# Reading a FlgN minibinder through its side chains

A methionine sits in the middle of this binding site, its flexible, oily side chain flanked by charged neighbours on the same helix. It belongs to the target, the flagellar protein FlgN from Lachnospiraceae, paired here with a 67-residue minibinder.

Target sequence: MNEELLLEILKQYRKQYNHVNEISRITRELETALQRNDTVSVQLLLGMRGEEMAEADGCRKNIRILSENVQEEDRERMERLLCAEPEVIRMEEGLTRQESSFLNQISDMHQKIKGILKAVVEVDKVLSKRLAGEKSYYVS

Starting binder: MSELTREALSKVVGGNSIEPFKEFQKELKKKKEEEGDSEDVEDQYIWELEYGELWFGNAQINYLINQ

Predicted structure:
């Protein structure tokens, strides 16, 4: 595998991680603004969250493009090792120290991103359910 | 769930309806029940599910505050 390619993928995961952290922060601010009925702040925060979501999705698309830019002989190995558990990476033969380091950092970023997204969505569901319980348009 | 179905769900996330996203969630839950408790299935679709949920959440909150 190409160490330079793994570094580029890791940079995209780090960028995505930053955007997902911003999504989390903005979602907490949304909760506060909704509680105080500050509709001006809510509208601004929704726009900001939408922008961060688009940036994070851009990172996902870039990661997909980068991961497909491997030599044919490395394709199966990339599919198996990218975002794999640390144990799988540790047991893989023929990795350089740097390849293992990048793959472990990618795996760590991937897990952190997933955890933050799941937590944010749970908060968002509570906000939506609370609003829907009073005056929901979508579900009626 | 095919790649085309996931792509179609991504394209409709910006609308004011969550019905296509709810249908996708029902199909994913059904697939998990049929194939067992595989975390790999959820991991494969995690972005589509979570991103879609937030996008519909944006639309729903915006609608409700403008009542």
């Amino acid at each position: 595998m190409n160490e330079e390619l793994l570094l580029e993928i890791l940079k995209q995961y780090r960028k995505q991680y930053n955007h997902v952290n911003e999504i989390s922060r903005i979602t907490r601010e949304l909760e506060t603004a909704l509680q105080r009925n500050d509709t001006v702040s809510v509208q601004l925060l929704l726009g900001m969250r939408g922008e961060e979501m688009a940036e994070a999705d851009g990172c996902r698309k870039n990661i997909r493009i980068l991961s497909e830019n491997v030599q044919e002989e490395d394709r199966e190995r990339m599919e198996r090792l990218l975002c794999a558990e640390p144990e799988v990476i540790r047991m893989e033969e023929g990795l350089t120290r740097q390849e293992s380091s990048f793959l472990n950092q990618i795996s760590d970023m991937h897990q952190k991103i997933k955890g933050i997204l799941k937590a944010v969505v749970e908060v968002d569901k509570v906000l939506s359910k609370r609003l829907a319980g009073e005056k929901s348009y979508y579900v009626s | 769930m095919s790649e085309l179905t996931r792509e179609a769900l991504s394209k409709v996330v910006g609308g004011n309806s969550i019905e296509p996203f709810k249908e996708f969630q029902k199909e994913l839950k059904k697939k998990k029940e049929e194939e067992g408790d595989s975390e790999d299935v959820e991991d494969q679709y995690i972005w589509e599910l979570e991103y879609g949920e937030l996008w519909f959440g944006n639309a729903q909150i915006n609608y409700l505050i403008n009542q």

All structures and changes in binding below are computed predictions, with nothing measured at the bench. Each design is compared with the reference, the best design so far, and its replacements carry forward only if it becomes the new reference. Names such as M53, that central methionine, denote target residues, while binder residues go by position.

## L to F at position 64

The leucine rests against L131 and A132, so what does a ring do here? The complex is predicted to be about as stable as before. Phenylalanine meets the same partners, and its extra bulk apparently adds little.

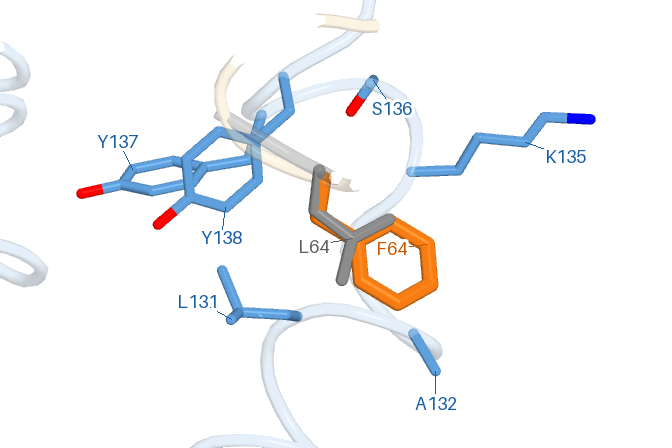
L to F at position 64, with the old side chain gray, the new one orange and target residues, including L131 and A132, blue. In every panel, a dashed line is a polar contact in that particular model; the text counts only contacts that most of the models share.

## E to S at position 53

How does serine compare with a glutamate that leans on V121? It is predicted to stabilize the complex greatly, and this design becomes the reference.

Serine lies against Y138 and makes a backbone hydrogen bond to Y137. Elsewhere, position 18 reaches K135 and position 43 gains a salt bridge with R60. A small, uncharged residue probably lets the target's terminal loop settle against the binder.

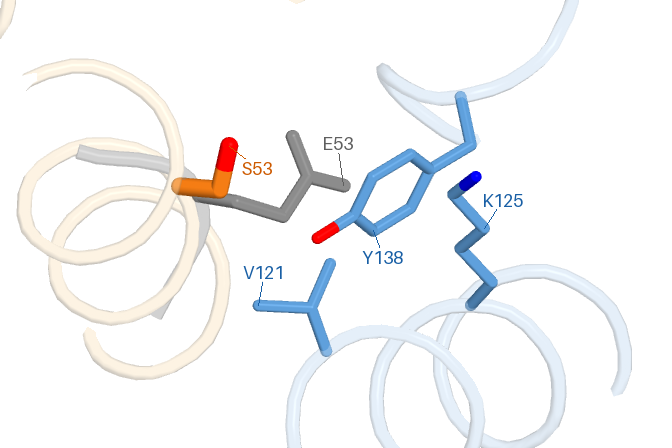
E to S at position 53, near V121, K125 and Y138.

## F to Y at position 21, E to D at 39, N to M at 58

The phenylalanine touches Y137, the glutamate grazes R80 and C83, and the asparagine meets L46 and hydrogen-bonds to R49. What if all three change? The combination is predicted to destabilize the complex severely, and no reliable pose emerges. Methionine cannot reproduce the bond to R49, a possible cause that this design does not isolate.

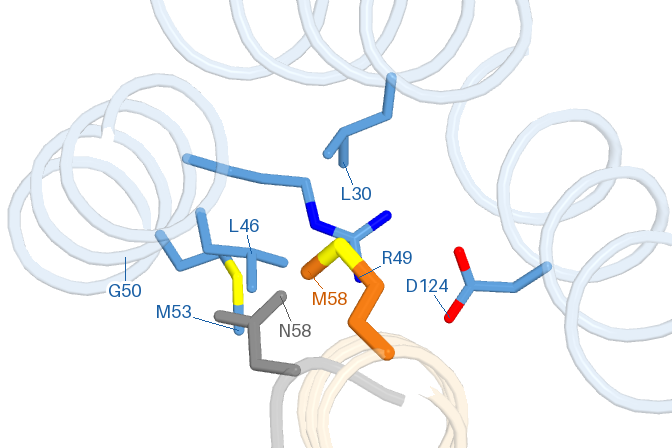
N to M at position 58, laid onto the reference pose near L46 and R49.

## Y to M at position 51

What happens when methionine replaces the tyrosine lying on M53 and D57? The replacement is predicted to stabilize the complex and joins the reference. Methionine contacts M53 and L117, while the tryptophan at position 47 gains Q16 and V20. A flexible nonpolar chain may fit this greasy patch better than a rigid ring.

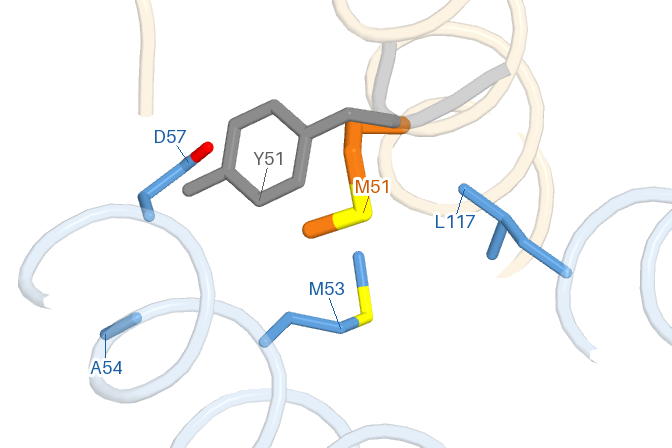
Y to M at position 51, among M53, D57 and L117.

## I to K at position 18, D to N at 43, L to K at 54

The isoleucine touches K135, the aspartate engages R60, C83 and H110, and the leucine nestles among R49, M53, V120, V121 and D124. How does a more positive binder fare? Strong destabilization is predicted, with no dependable pose. Burying lysine in the leucine's place and removing the salt bridge to R60 are both plausible costs.

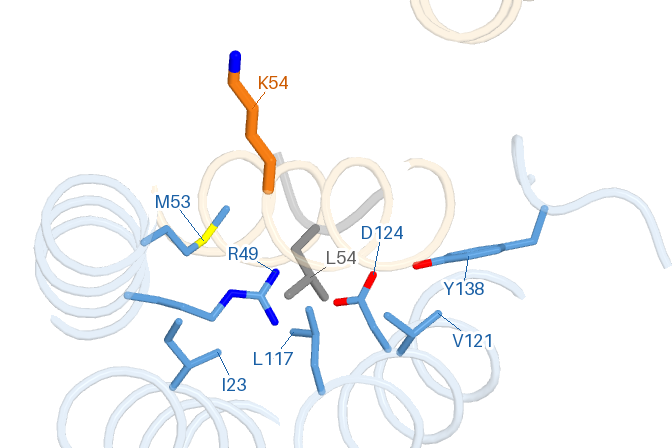
L to K at position 54, laid onto the reference pose near M53, V121 and D124.

## E to F at position 50

This glutamate lies along L117 and V121. Does a hydrophobic ring suit those neighbours? It is predicted to destabilize the complex. Phenylalanine adds I23 and V120, but position 47 loses V20 and position 43 loses C83. The ring may disturb nearby packing, though the contacts give no clear explanation.

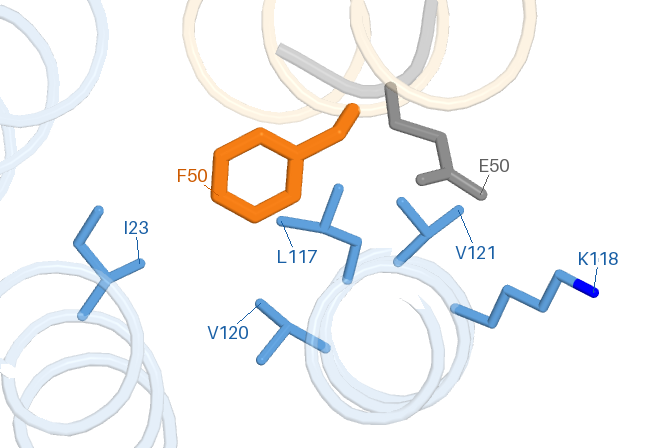
E to F at position 50, beside I23, L117, V120 and V121.

## E to Q at position 39, Q to I at 44, S to P at 53

The glutamate skims R80 and C83, the glutamine hydrogen-bonds to R60, and the serine meets Y137 and Y138. What follows from replacing them? The design is predicted to destabilize the complex sharply. Proline keeps the loop contacts, but isoleucine only brushes R64, and the salt bridge from position 43 to R60 disappears. Lost polar bonds and proline's strain on the helix could both contribute.

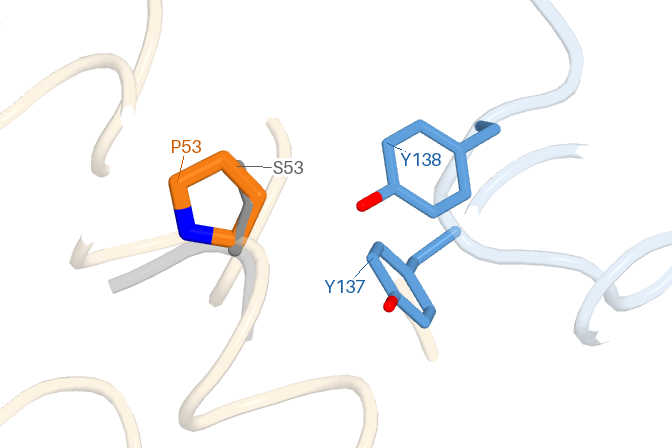
S to P at position 53, beside Y137 and Y138.

## W to A at position 47, S to M at 53, L to W at 54

The tryptophan spans Q16, V20, A56, R60 and L117 and hydrogen-bonds to D57. The serine holds the loop, and the leucine sits by M53 and V120. Can their bulk be redistributed? Doing so is predicted to destabilize the complex greatly, leaving no trustworthy pose. It probably opens a cavity at one spot while crowding another.

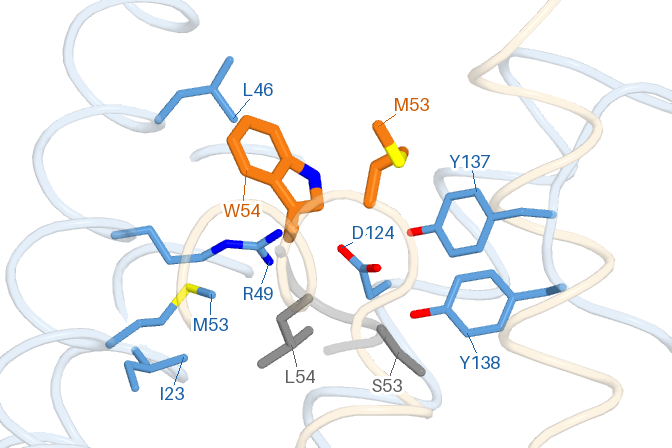
L to W at position 54 and S to M at 53, laid onto the reference pose near M53, D124 and Y138.

## S to F at position 17, Q to K at 25, Q to S at 60

Positions 17 and 60 both touch Y137, the latter also hydrogen-bonding to S128, while position 25 has no steady partner. What does this trio do? It is predicted to stabilize the complex, and all three replacements enter the reference.

Phenylalanine and serine both contact Y137, the bond to S128 goes, and lysine grazes S140. A ring may cover the tyrosine more fully, but no single replacement can take the credit.

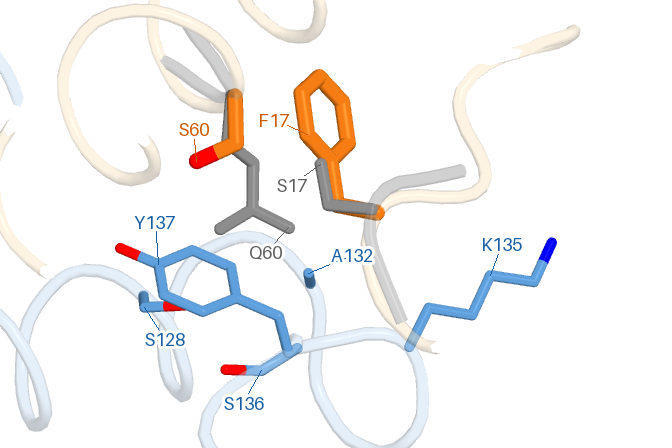
Q to S at position 60 and S to F at 17, near S128 and Y137.

## E to Y at position 50, M to F at 51, G to I at 57

The glutamate touches L117 and V121, the methionine touches M53 and L117, and the glycine's backbone bonds to Y137. How do larger residues fare? They are predicted to destabilize the complex. Each gains neighbours, including K118, A56 and D124 respectively, yet position 47 loses V20 and position 53 loses Y138. The added bulk may wedge those contacts apart.

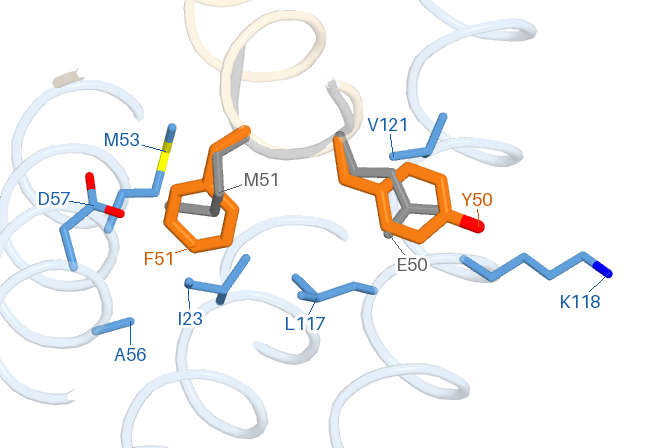
M to F at position 51 and E to Y at 50, near M53, L117 and K118.

## I to S at position 65

What if serine replaces the isoleucine resting on V42 and Q43? Predicted stability hardly moves. Serine only skims T39 and V42, suggesting that packing at this end contributes little.

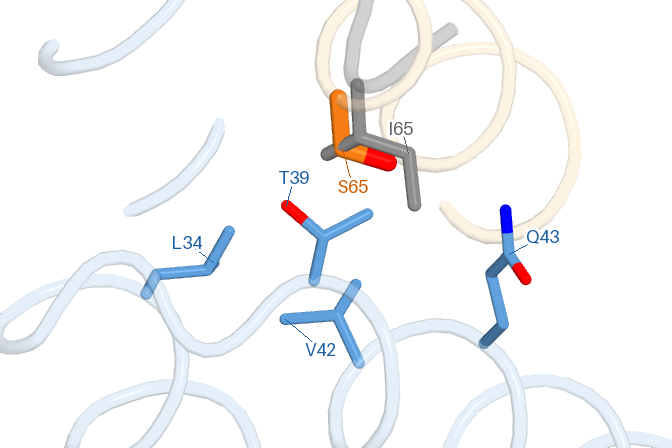
I to S at position 65, near T39, V42 and Q43.

## I to A at position 18, K to E at 25, G to A at 52

The isoleucine meets K135, the lysine brushes S140, and the glycine has no steady partner. Does changing them matter? The prediction is essentially unchanged. Alanine at 18 still grazes the loop, and the other two make no lasting contact, so these sites seem peripheral.

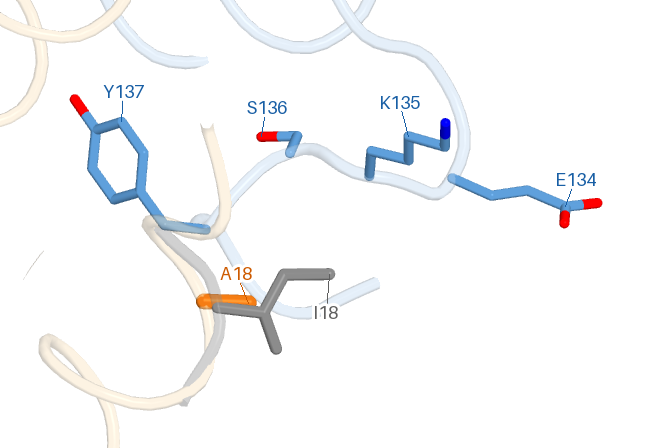
I to A at position 18, beside K135, S136 and Y137.

## I to V at position 18, F to Y at 21, G to P at 57

The isoleucine contacts K135, while the phenylalanine and glycine engage Y137. How does the complex respond to new residues here? The set is predicted to destabilize it. All three touch Y137, but the backbone hydrogen bond at position 57 is gone. Proline lacks an amide hydrogen and fits helices poorly, making it the likeliest cause.

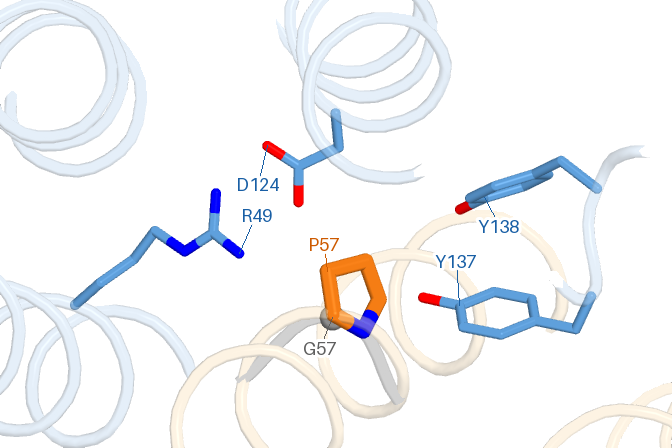
G to P at position 57, near D124, Y137 and Y138.

## L to A at position 4, I to A at 18, E to D at 39

The leucine has no steady target contact, the isoleucine touches K135, and the glutamate skims C83. What does shortening them do? It is predicted to leave stability much the same. Positions 18 and 39 lightly touch Y137 and C83 respectively, consistent with minor roles at the rim.

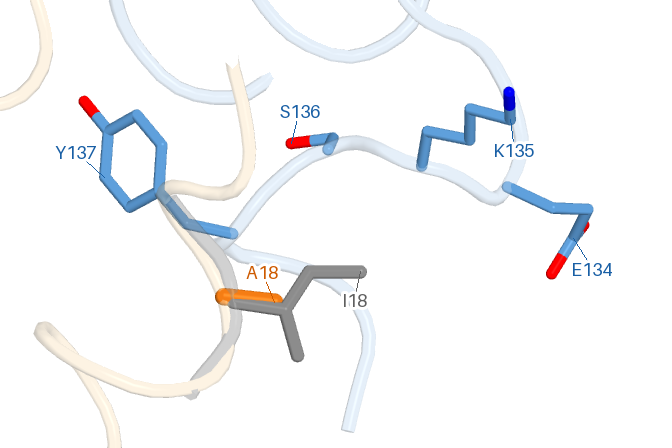
I to A at position 18, near E134, K135 and Y137.

## E to N at position 39

Does the charge matter on this glutamate, which just reaches C83? No appreciable change in stability is predicted. Asparagine makes the same glancing contact, so the charge appears dispensable.

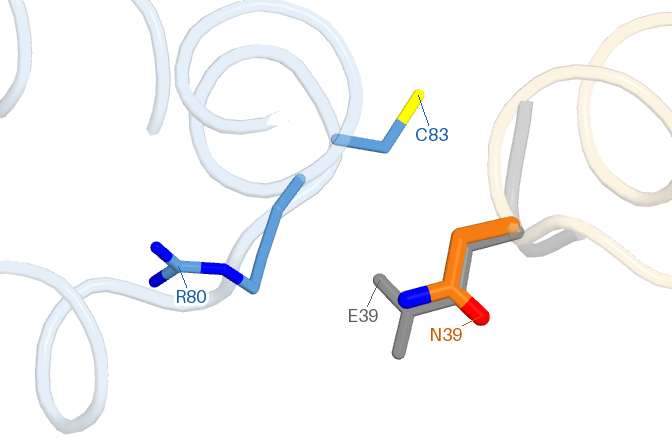
E to N at position 39, near R80 and C83.

## L to M at position 54, N to H at 62, N to Q at 66

The leucine fills the patch around M53, position 62 grazes Q43 and L46, and position 66 hydrogen-bonds to Q43. What comes of these replacements? The predicted effect is roughly neutral. Methionine contacts M53, L117 and V120, histidine keeps the light contacts, and glutamine lets go of Q43. Methionine probably preserves the nonpolar filling that leucine supplies.

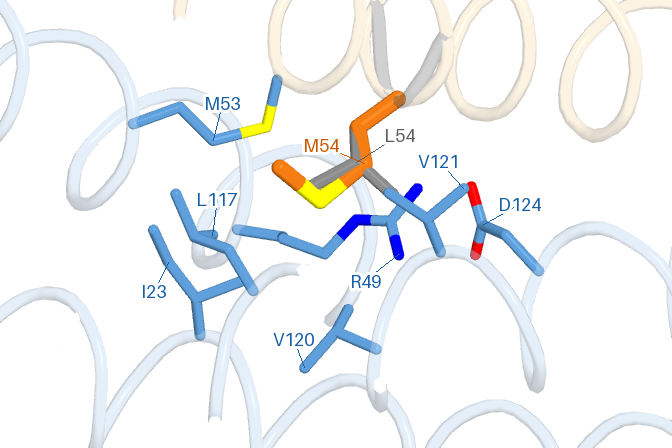
L to M at position 54, among M53, L117 and V120.

## F to D at position 21, D to K at 43, F to T at 56

Both phenylalanines lie against Y137, and the aspartate pairs with R60 and H110. What happens with different chemistry at each? The design is predicted to destabilize the complex heavily. The binder shifts, and none of the new residues finds a steady partner. Stripping aromatic cover from Y137 and placing a positive charge near R60 may both be responsible.

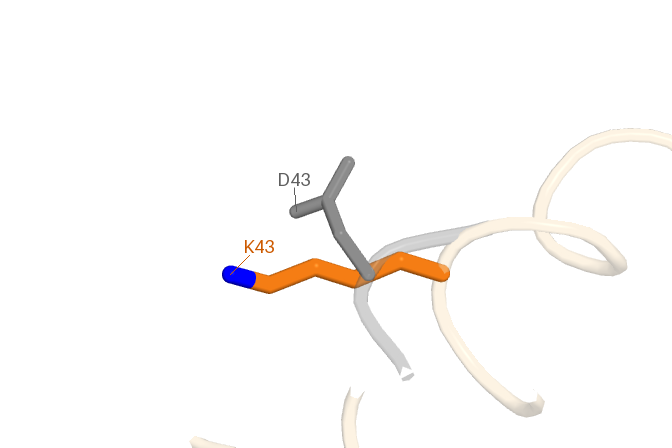
D to K at position 43, with the old binder laid onto the new pose.

## What FlgN wants from a binder

The best design carries S to F at position 17, Q to K at 25, Y to M at 51, E to S at 53 and Q to S at 60. Together they are predicted to stabilize the complex greatly relative to the start.

Final binder: MSELTREALSKVVGGNFIEPFKEFKKELKKKKEEEGDSEDVEDQYIWELEMGSLWFGNASINYLINQ

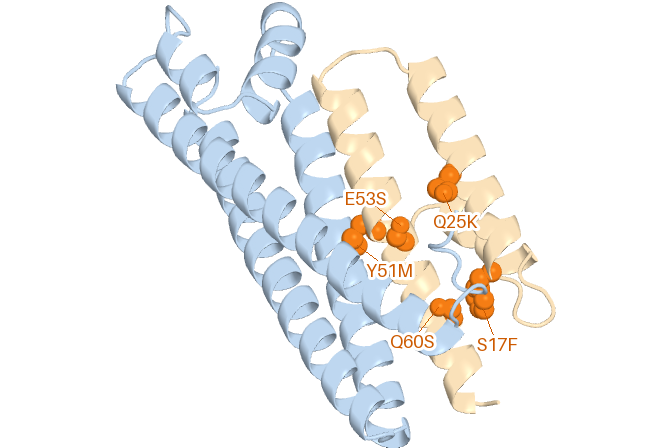
The final complex, with the target pale blue, the binder pale orange and side chains that differ from the start as orange spheres.

The predictions favor a nonpolar core facing M53, L117 and their neighbours: tryptophan at position 47, methionine at 51, and leucine or methionine at 54. Beside it, aspartate at 43 and glutamine at 44 give R60 polar partners. For the loop bearing Y137 and Y138, they favor small residues at 53, 57 and 60 with phenylalanines at 17, 21 and 56. Of these preferences, only those at 51 and 53 rest on single replacements.

Positions 18, 39, 64 and 65 look tolerant. The predictions disfavor a ring at 50 and, judging from combined replacements, proline at 53 or 57, lysine or tryptophan at 54, and loss of the aspartate at 43 or of the asparagine at 58 that bonds to R49.